The target is a bacterial protein of the thioredoxin family, possibly a single domain of it. The site runs from its CPHC motif across neighbouring loops rich in tyrosine and charged residues, and the binder is a nanobody. Every structure and outcome here is computed, and none comes from an assay.

Target sequence: MKEVKLFMFDGCPHCRRAQELIDAILAEHPEYARVPLTVIDERLHPEVADQHDYYYVPTLFVGGEKLMEGAPSREAIEKVFARAVEA

Starting nanobody: QVQLQESGGGLVQAGGSLRLSCAASGTDFSRYGMGWYRQAPGKQREWVAGITSLGRTKYADFVKGRFTISRDNAKNTVFLQMNSLKPEDTAVYYCNREDDYGPGGGGPWGKGTQVTVSS

Computed backbone of the complex, before any changes:
Amino acid sequence: MKEVKLFMFDGCPHCRRAQELIDAILAEHPEYARVPLTVIDERLHPEVADQHDYYYVPTLFVGGEKLMEGAPSREAIEKVFARAVEA
Amino acid sequence: QVQLQESGGGLVQAGGSLRLSCAASGTDFSRYGMGWYRQAPGKQREWVAGITSLGRTKYADFVKGRFTISRDNAKNTVFLQMNSLKPEDTAVYYCNREDDYGPGGGGPWGKGTQVTVSS
Repeated sequence: MKEVKLFMFDGCPHCRRAQELIDAILAEHPEYARVPLTVIDERLHPEVADQHDYYYVPTLFVGGEKLMEGAPSREAIEKVFARAVEA
Repeated sequence: QVQLQESGGGLVQAGGSLRLSCAASGTDFSRYGMGWYRQAPGKQREWVAGITSLGRTKYADFVKGRFTISRDNAKNTVFLQMNSLKPEDTAVYYCNREDDYGPGGGGPWGKGTQVTVSS
């Protein structure tokens, strides 16, 4: 299984919605709870953000693959966690 | 209130270059992204390029490496370097505020700067 990284910044409206959706999805799918999830504030850790190729926040990576960028959807986030457990 | 002043347009032959500037007045310029847009007669305004508050850049597909967006936060200014210009680049160019979490372009809009590329 692969790590999920969420890039965001504090106060970002779409980032808050993405985190709410993640919380809901993890509550409904206990099998996703073992997925390593790292939340990175791009304004506090620009050096980590600069190592990843993206434009908008929120952005979700599985390993090195970007799977969601920008306005979040439940379907997109479910696909992220499904991909992460696939390994 | 943010006010935007575009400049640097003009008449240029195909293959030529121009550098557009957009001076923004406001205390929070460094906290938001900026974008360049263009509108040709009879067409909808279309996004050209964007730069986030942290300096990440993105370009419309038609740019194909010909334009470079940059910013100078000390001068509250965003730039568009346009090279290898084509007649289809003829338009009024506008800058506008963008968000790092999604498209902006809601205005207010300045007067823009005319770019005319002759064949």

Residues are numbered sequentially along each chain, not by an antibody scheme. Initially, the nanobody's CDR2 lies against target E42, Y54 and Y55, while CDR3 meets target F9, C12, P13, H14 and V57. Each mutant alters the nanobody and is compared with the baseline, the best design so far.

Y101H changes the CDR3 tyrosine that packs against target F9, C12, P13, H14 and V57 and hydrogen-bonds to H14 through its backbone. The mutant is predicted to bind much more weakly. It cannot be placed reliably on the target, perhaps because a smaller, more polar ring covers this largely nonpolar patch poorly.

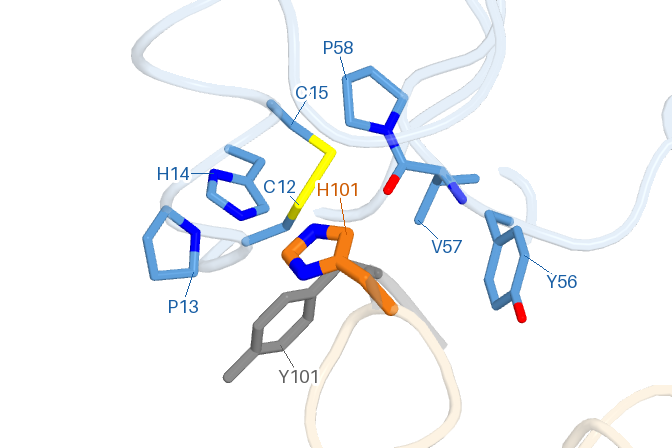
Y101H near target C12, P13, H14 and V57, with the old side chain gray, the new one orange and target residues blue. The close-ups each come from a single predicted structure, whose polar contacts are dashed; the text follows the consensus of the predictions, so the two can differ.

Y101W puts tryptophan against the same patch. It comes out ahead in the prediction and becomes the baseline. The indole touches the same target residues, although the backbone hydrogen bond to H14 is gone. A broader aromatic face probably buries more nonpolar surface, outweighing that loss.

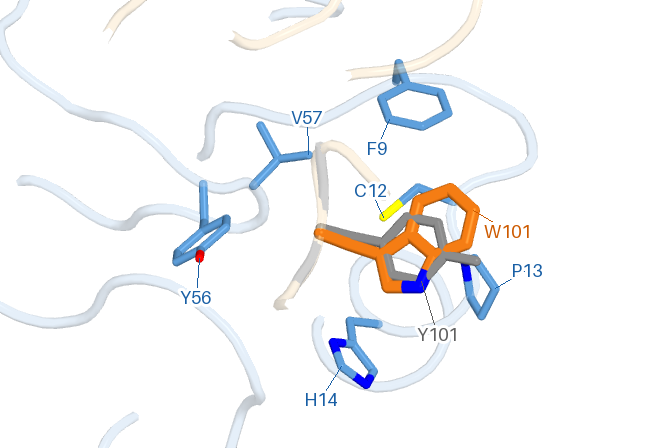
Y101W beside target F9, C12, P13, H14 and V57.

R31H+T52S alters a CDR1 arginine, which makes a backbone hydrogen bond to target R43 despite their like charges, and a CDR2 threonine resting on target Y55. The pair is a far poorer predicted binder. Both new residues only graze their partners. Losing the hydrogen bond or threonine's methyl group could be responsible.

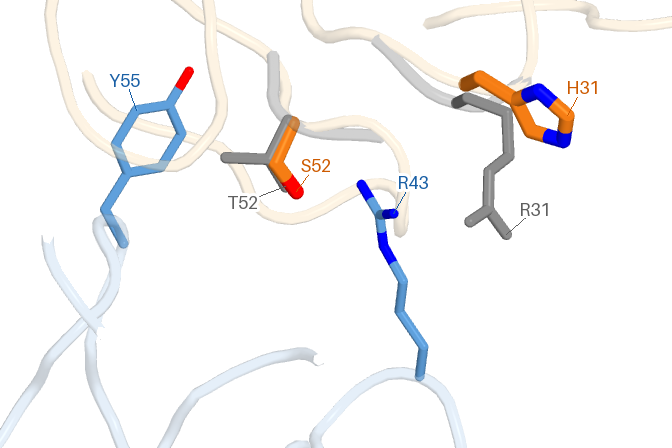
R31H+T52S with target R43 and Y55.

R31L+T57L replaces that arginine again, together with a CDR2 threonine that only brushes target Y55. This mutant is expected to reduce affinity. L31 keeps the backbone bond without the charge repulsion, and L57 remains peripheral, but binder R56 loses its hydrogen bond to the target Y55 backbone. A small shift in CDR2 may offset any electrostatic relief.

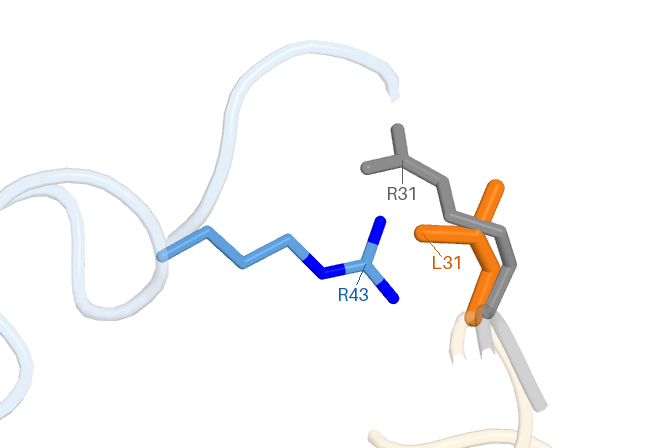
R31L next to target R43.

L54F+E98D changes a CDR2 leucine lying against target E42 and a CDR3 glutamate at the fringe of target Y55. It falls far behind in the prediction, with no dependable pose. Phenylalanine may suit the acidic surroundings poorly, or the shorter aspartate may unsettle CDR3; the two effects cannot be separated.

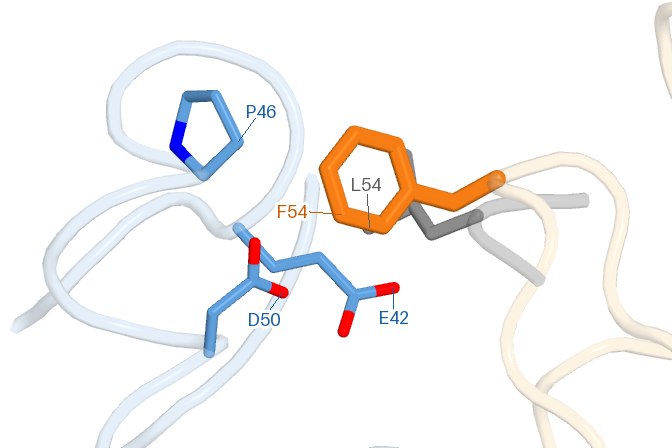
L54F near target E42, P46 and D50.

R56T+W101L replaces the tryptophan and a CDR2 arginine that forms a salt bridge with target E42, packs against target Y54 and Y55, and hydrogen-bonds to their backbones. Predicted binding is much weaker. No reliable complex emerges, plausibly because both loops lose a large anchoring side chain at once.

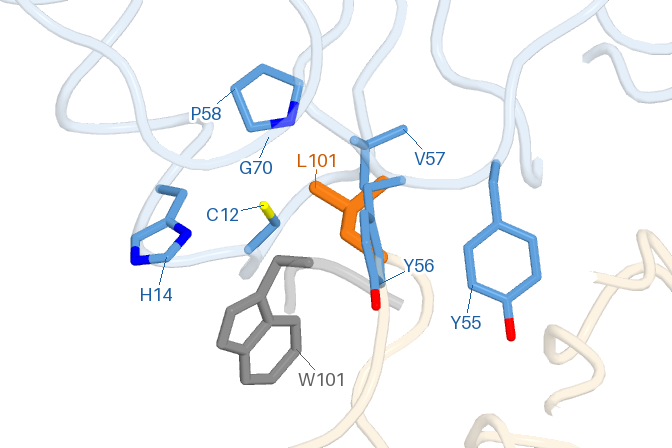
W101L, laid onto the earlier design's pose, near target C12, H14 and V57.

L54R+G102E changes the leucine against target E42 and a CDR3 glycine that skims target Y56. The mutant is predicted to bind more tightly, and both changes are carried forward. Binder R54 forms salt bridges with target E42 and D50, hydrogen-bonds to the E42 backbone and packs against P46, while binder E102 hydrogen-bonds to target H14. Binder R56 trades its bonds to target E42 and the Y55 backbone for the backbones of target A49 and H52, and binder D100 now touches target F9. Charge complementarity is a likely contributor, though neither change is tested alone.

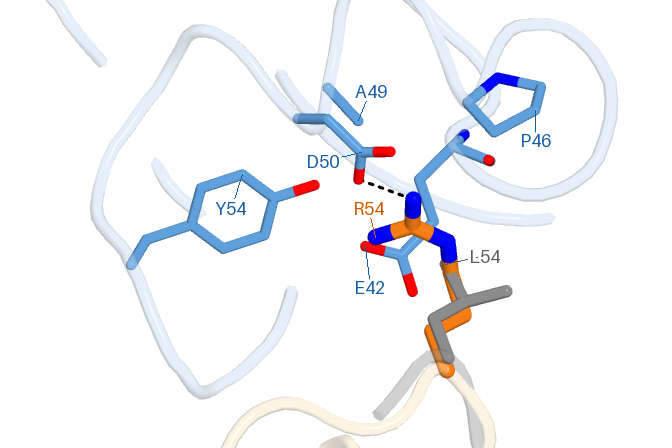
L54R among target E42, P46, A49, D50 and Y54.

R56L removes an arginine that now pairs with target D50, hydrogen-bonds to the backbones of target A49, H52 and Y54, and lies against target Y54 and Y55. This single change is expected to reduce affinity sharply. Leucine retains only the packing on Y55, and binder R54 loses contact with target P46 and the E42 backbone. The position appears to need arginine's reach, charge and hydrogen-bond donors.

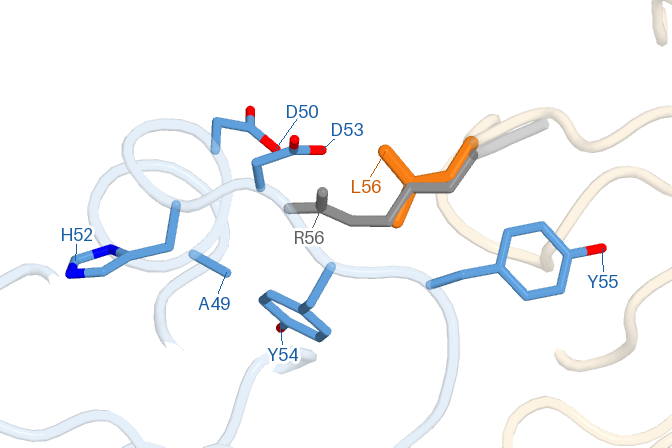
R56L with target A49, D50, H52, Y54 and Y55.

K58R+E98I changes a CDR2 lysine packed against target Y55 and the glutamate that lightly touches the same tyrosine. The result is a much poorer predicted binder. It has no trustworthy pose, so contacts cannot explain the loss. As with E98D, a disturbed CDR3 is possible, but so is a poor fit of the bulkier arginine.

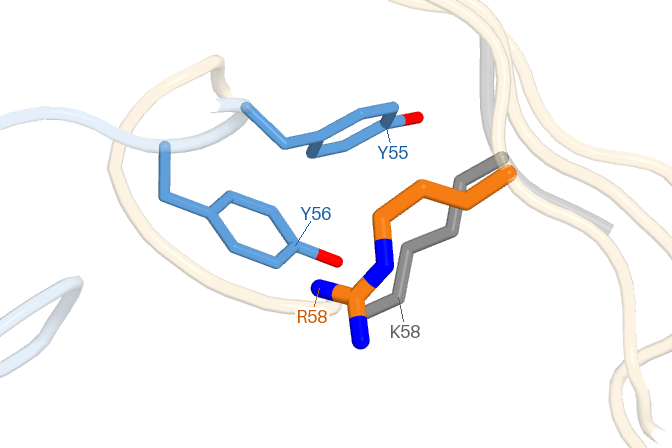
K58R beside target Y55 and Y56.

E98D+D100K shortens that glutamate and reverses the charge of a CDR3 aspartate. Binder D100 touches target F9, sits near E42, forms a salt bridge with R43 and pairs backbone to backbone with V57. The mutant comes out far behind in the prediction and cannot be positioned with confidence. Lysine might complement target E42 but would repel R43, and E98D may itself be costly.

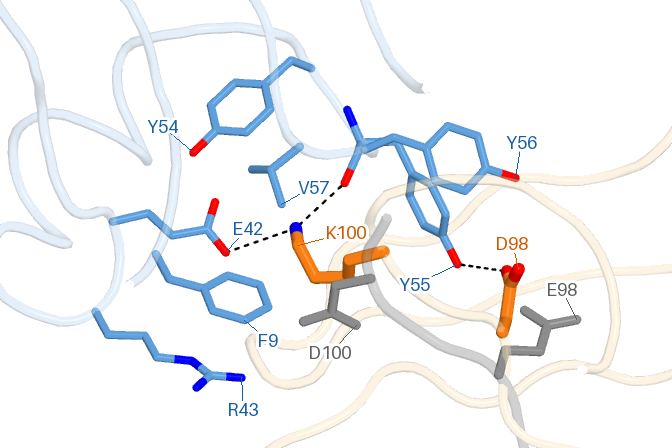
E98D+D100K near target F9, E42, R43, Y55 and V57.

R54Y+D99S replaces the arginine bridging target E42 and D50, along with a CDR3 aspartate that grazes target Y56. It is predicted to bind far more weakly. The new tyrosine packs against target R43 instead, S99 stays marginal, and binder R31, D100 and E102 lose contacts with target R43, F9 and H14, respectively. The missing salt bridges are a plausible cause.

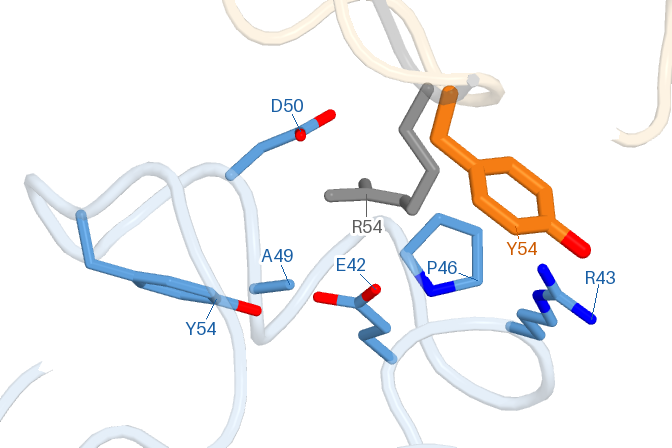
R54Y with target E42, R43, P46 and D50.

I51M+S53N alters two CDR2 residues, one making a backbone hydrogen bond to target Y55 and the other just reaching target R43. A large drop in affinity is expected. Their own contacts persist, but binder R54 loses its salt bridge to target E42, and binder D100 leaves target F9. The effect may be indirect, through loop shape.

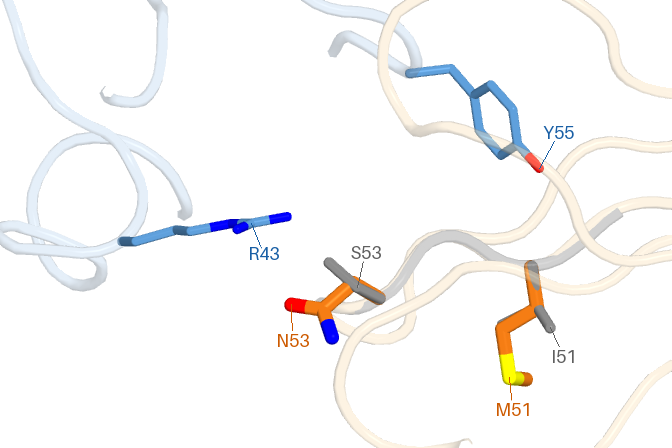
I51M+S53N beside target R43 and Y55.

D99H+E102D changes the aspartate near target Y56 and shortens the glutamate that hydrogen-bonds to target H14. The prediction puts this mutant behind the baseline. H99 remains peripheral, and D102 touches H14 without bonding to it, suggesting that aspartate is too short. Binder W101 gains a backbone bond to H14, while binder D100 loses target F9.

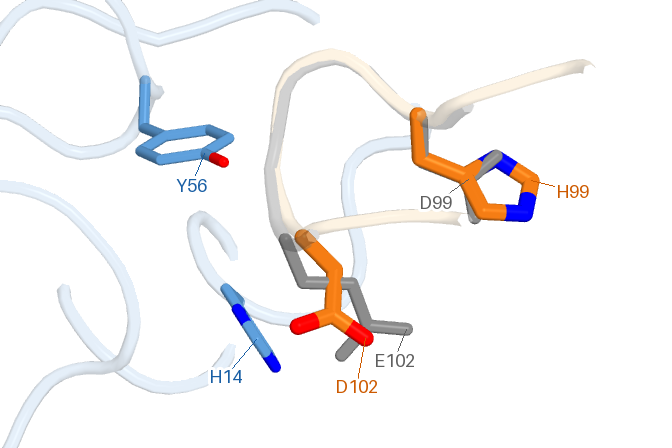
D99H+E102D with target H14 and Y56.

T52V+D99Y changes the threonine on target Y55 and the aspartate at the edge of target Y56. It is a better predicted binder and becomes the baseline. V52 still packs against Y55, and Y99 makes little contact. Binder G50 gains a backbone hydrogen bond to target Y55. Binder R56 returns from target A49 and H52 to E42 and the Y55 backbone, as binder R54 gives up its E42 salt bridge. Valine keeps threonine's branched shape with a less polar surface, which may suit the tyrosine ring, but the gain belongs to the pair.

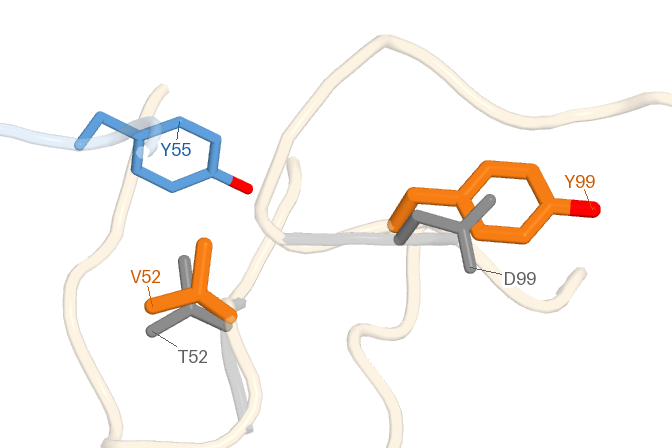
T52V+D99Y, shown with target Y55.

E102F replaces only the glutamate bonded to target H14. Weaker binding is predicted. Phenylalanine merely brushes target H14 and Y56, and binder D100 slips off target F9, although binder W101 gains a backbone bond to H14. Together with the aspartate variant, this suggests that position 102 benefits from a long hydrogen-bonding side chain.

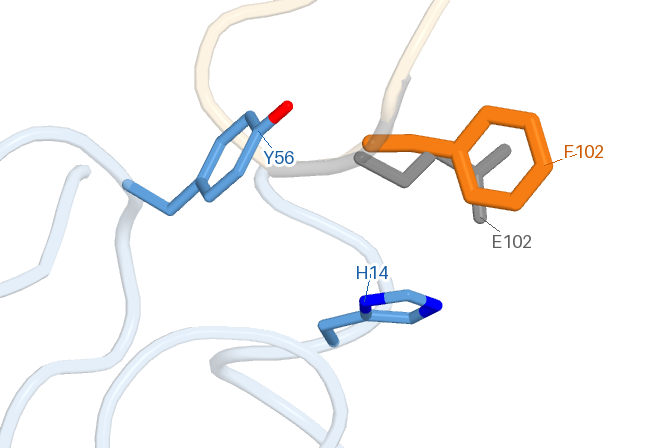
E102F near target H14 and Y56.

R56I+D100F changes the arginine engaging target E42, Y54 and Y55 and the aspartate beside target F9, E42 and V57. The mutant trails far behind in the prediction. F100 preserves the F9 packing and the V57 backbone bond, but I56 scarcely reaches the tyrosines. Binder R54 takes over bonds to target E42 and Y54 while losing its packing on E42 and P46. Given R56L, removing the arginine could account for much of the loss.

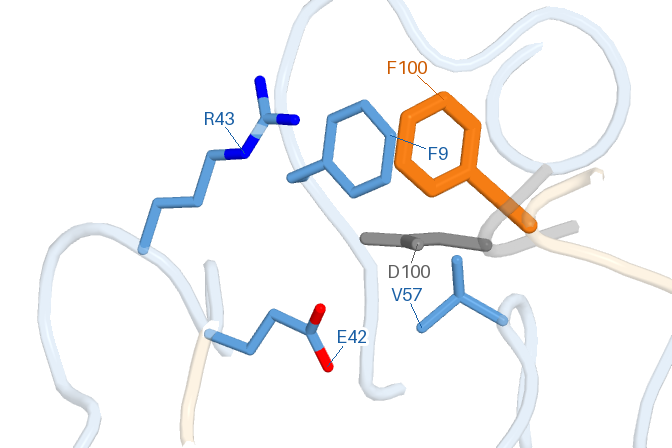
D100F with target F9, E42, R43 and V57.

Y99K+D100T changes the tyrosine skimming target Y56 and that same aspartate. It is expected to reduce affinity greatly. K99 stays marginal and T100 keeps the F9 and V57 contacts, but binder W101 shifts from target F9 and C12 toward G70. Binder R54 also stops packing against target E42. The pair may reshape CDR3 enough to unseat the tryptophan.

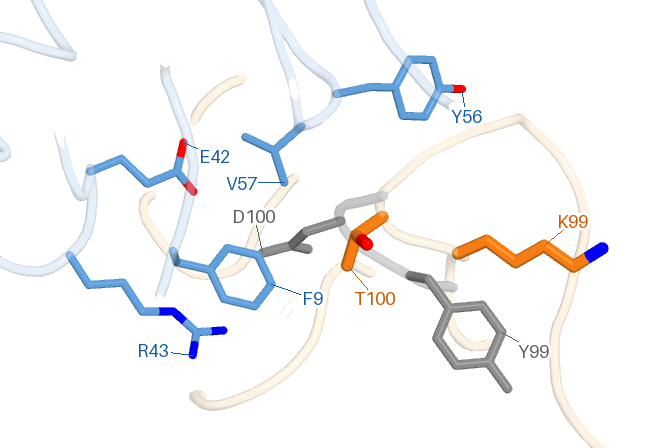
Y99K+D100T near target F9, E42, R43, Y56 and V57.

The best design carries T52V+L54R+D99Y+Y101W+G102E. It is predicted to bind much more tightly than the starting nanobody, with a confidently modelled interface.

Final nanobody: QVQLQESGGGLVQAGGSLRLSCAASGTDFSRYGMGWYRQAPGKQREWVAGIVSRGRTKYADFVKGRFTISRDNAKNTVFLQMNSLKPEDTAVYYCNREYDWEPGGGGPWGKGTQVTVSS

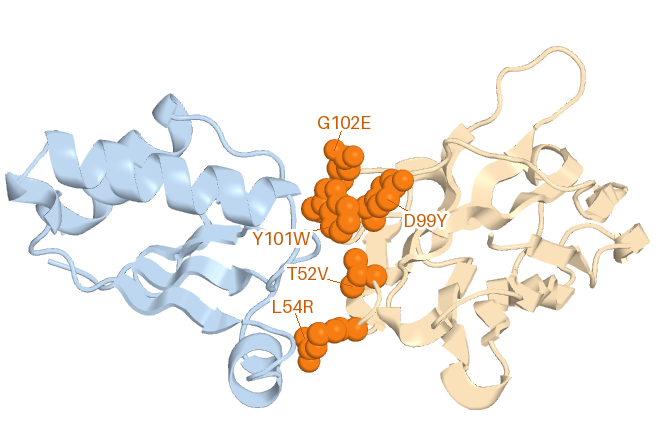
The final complex, with the target pale blue, the binder pale orange and side chains that differ from the start as orange spheres.

For this target, the predictions favor a large aromatic residue at binder position 101, with tryptophan the best of those tried, covering target F9, C12, P13, H14 and V57. They favor arginines at binder positions 54 and 56, facing the acidic target E42 and D50, with the latter arginine also bonding to the target Y54 and Y55 backbones. Glutamate at binder position 102 reaches target H14. Around target Y55, the favored arrangement combines backbone hydrogen bonds from binder positions 50 and 51 with packing by a branched residue at 52 and lysine at 58.

The predictions disfavor smaller side chains at binder position 101, uncharged replacements for either CDR2 arginine, and short or nonpolar residues at 102. Binder E98 and D100 are best retained, although they are only ever changed alongside another residue. Sparse target contact does not make a position safe to alter, since it may still help hold a loop in place.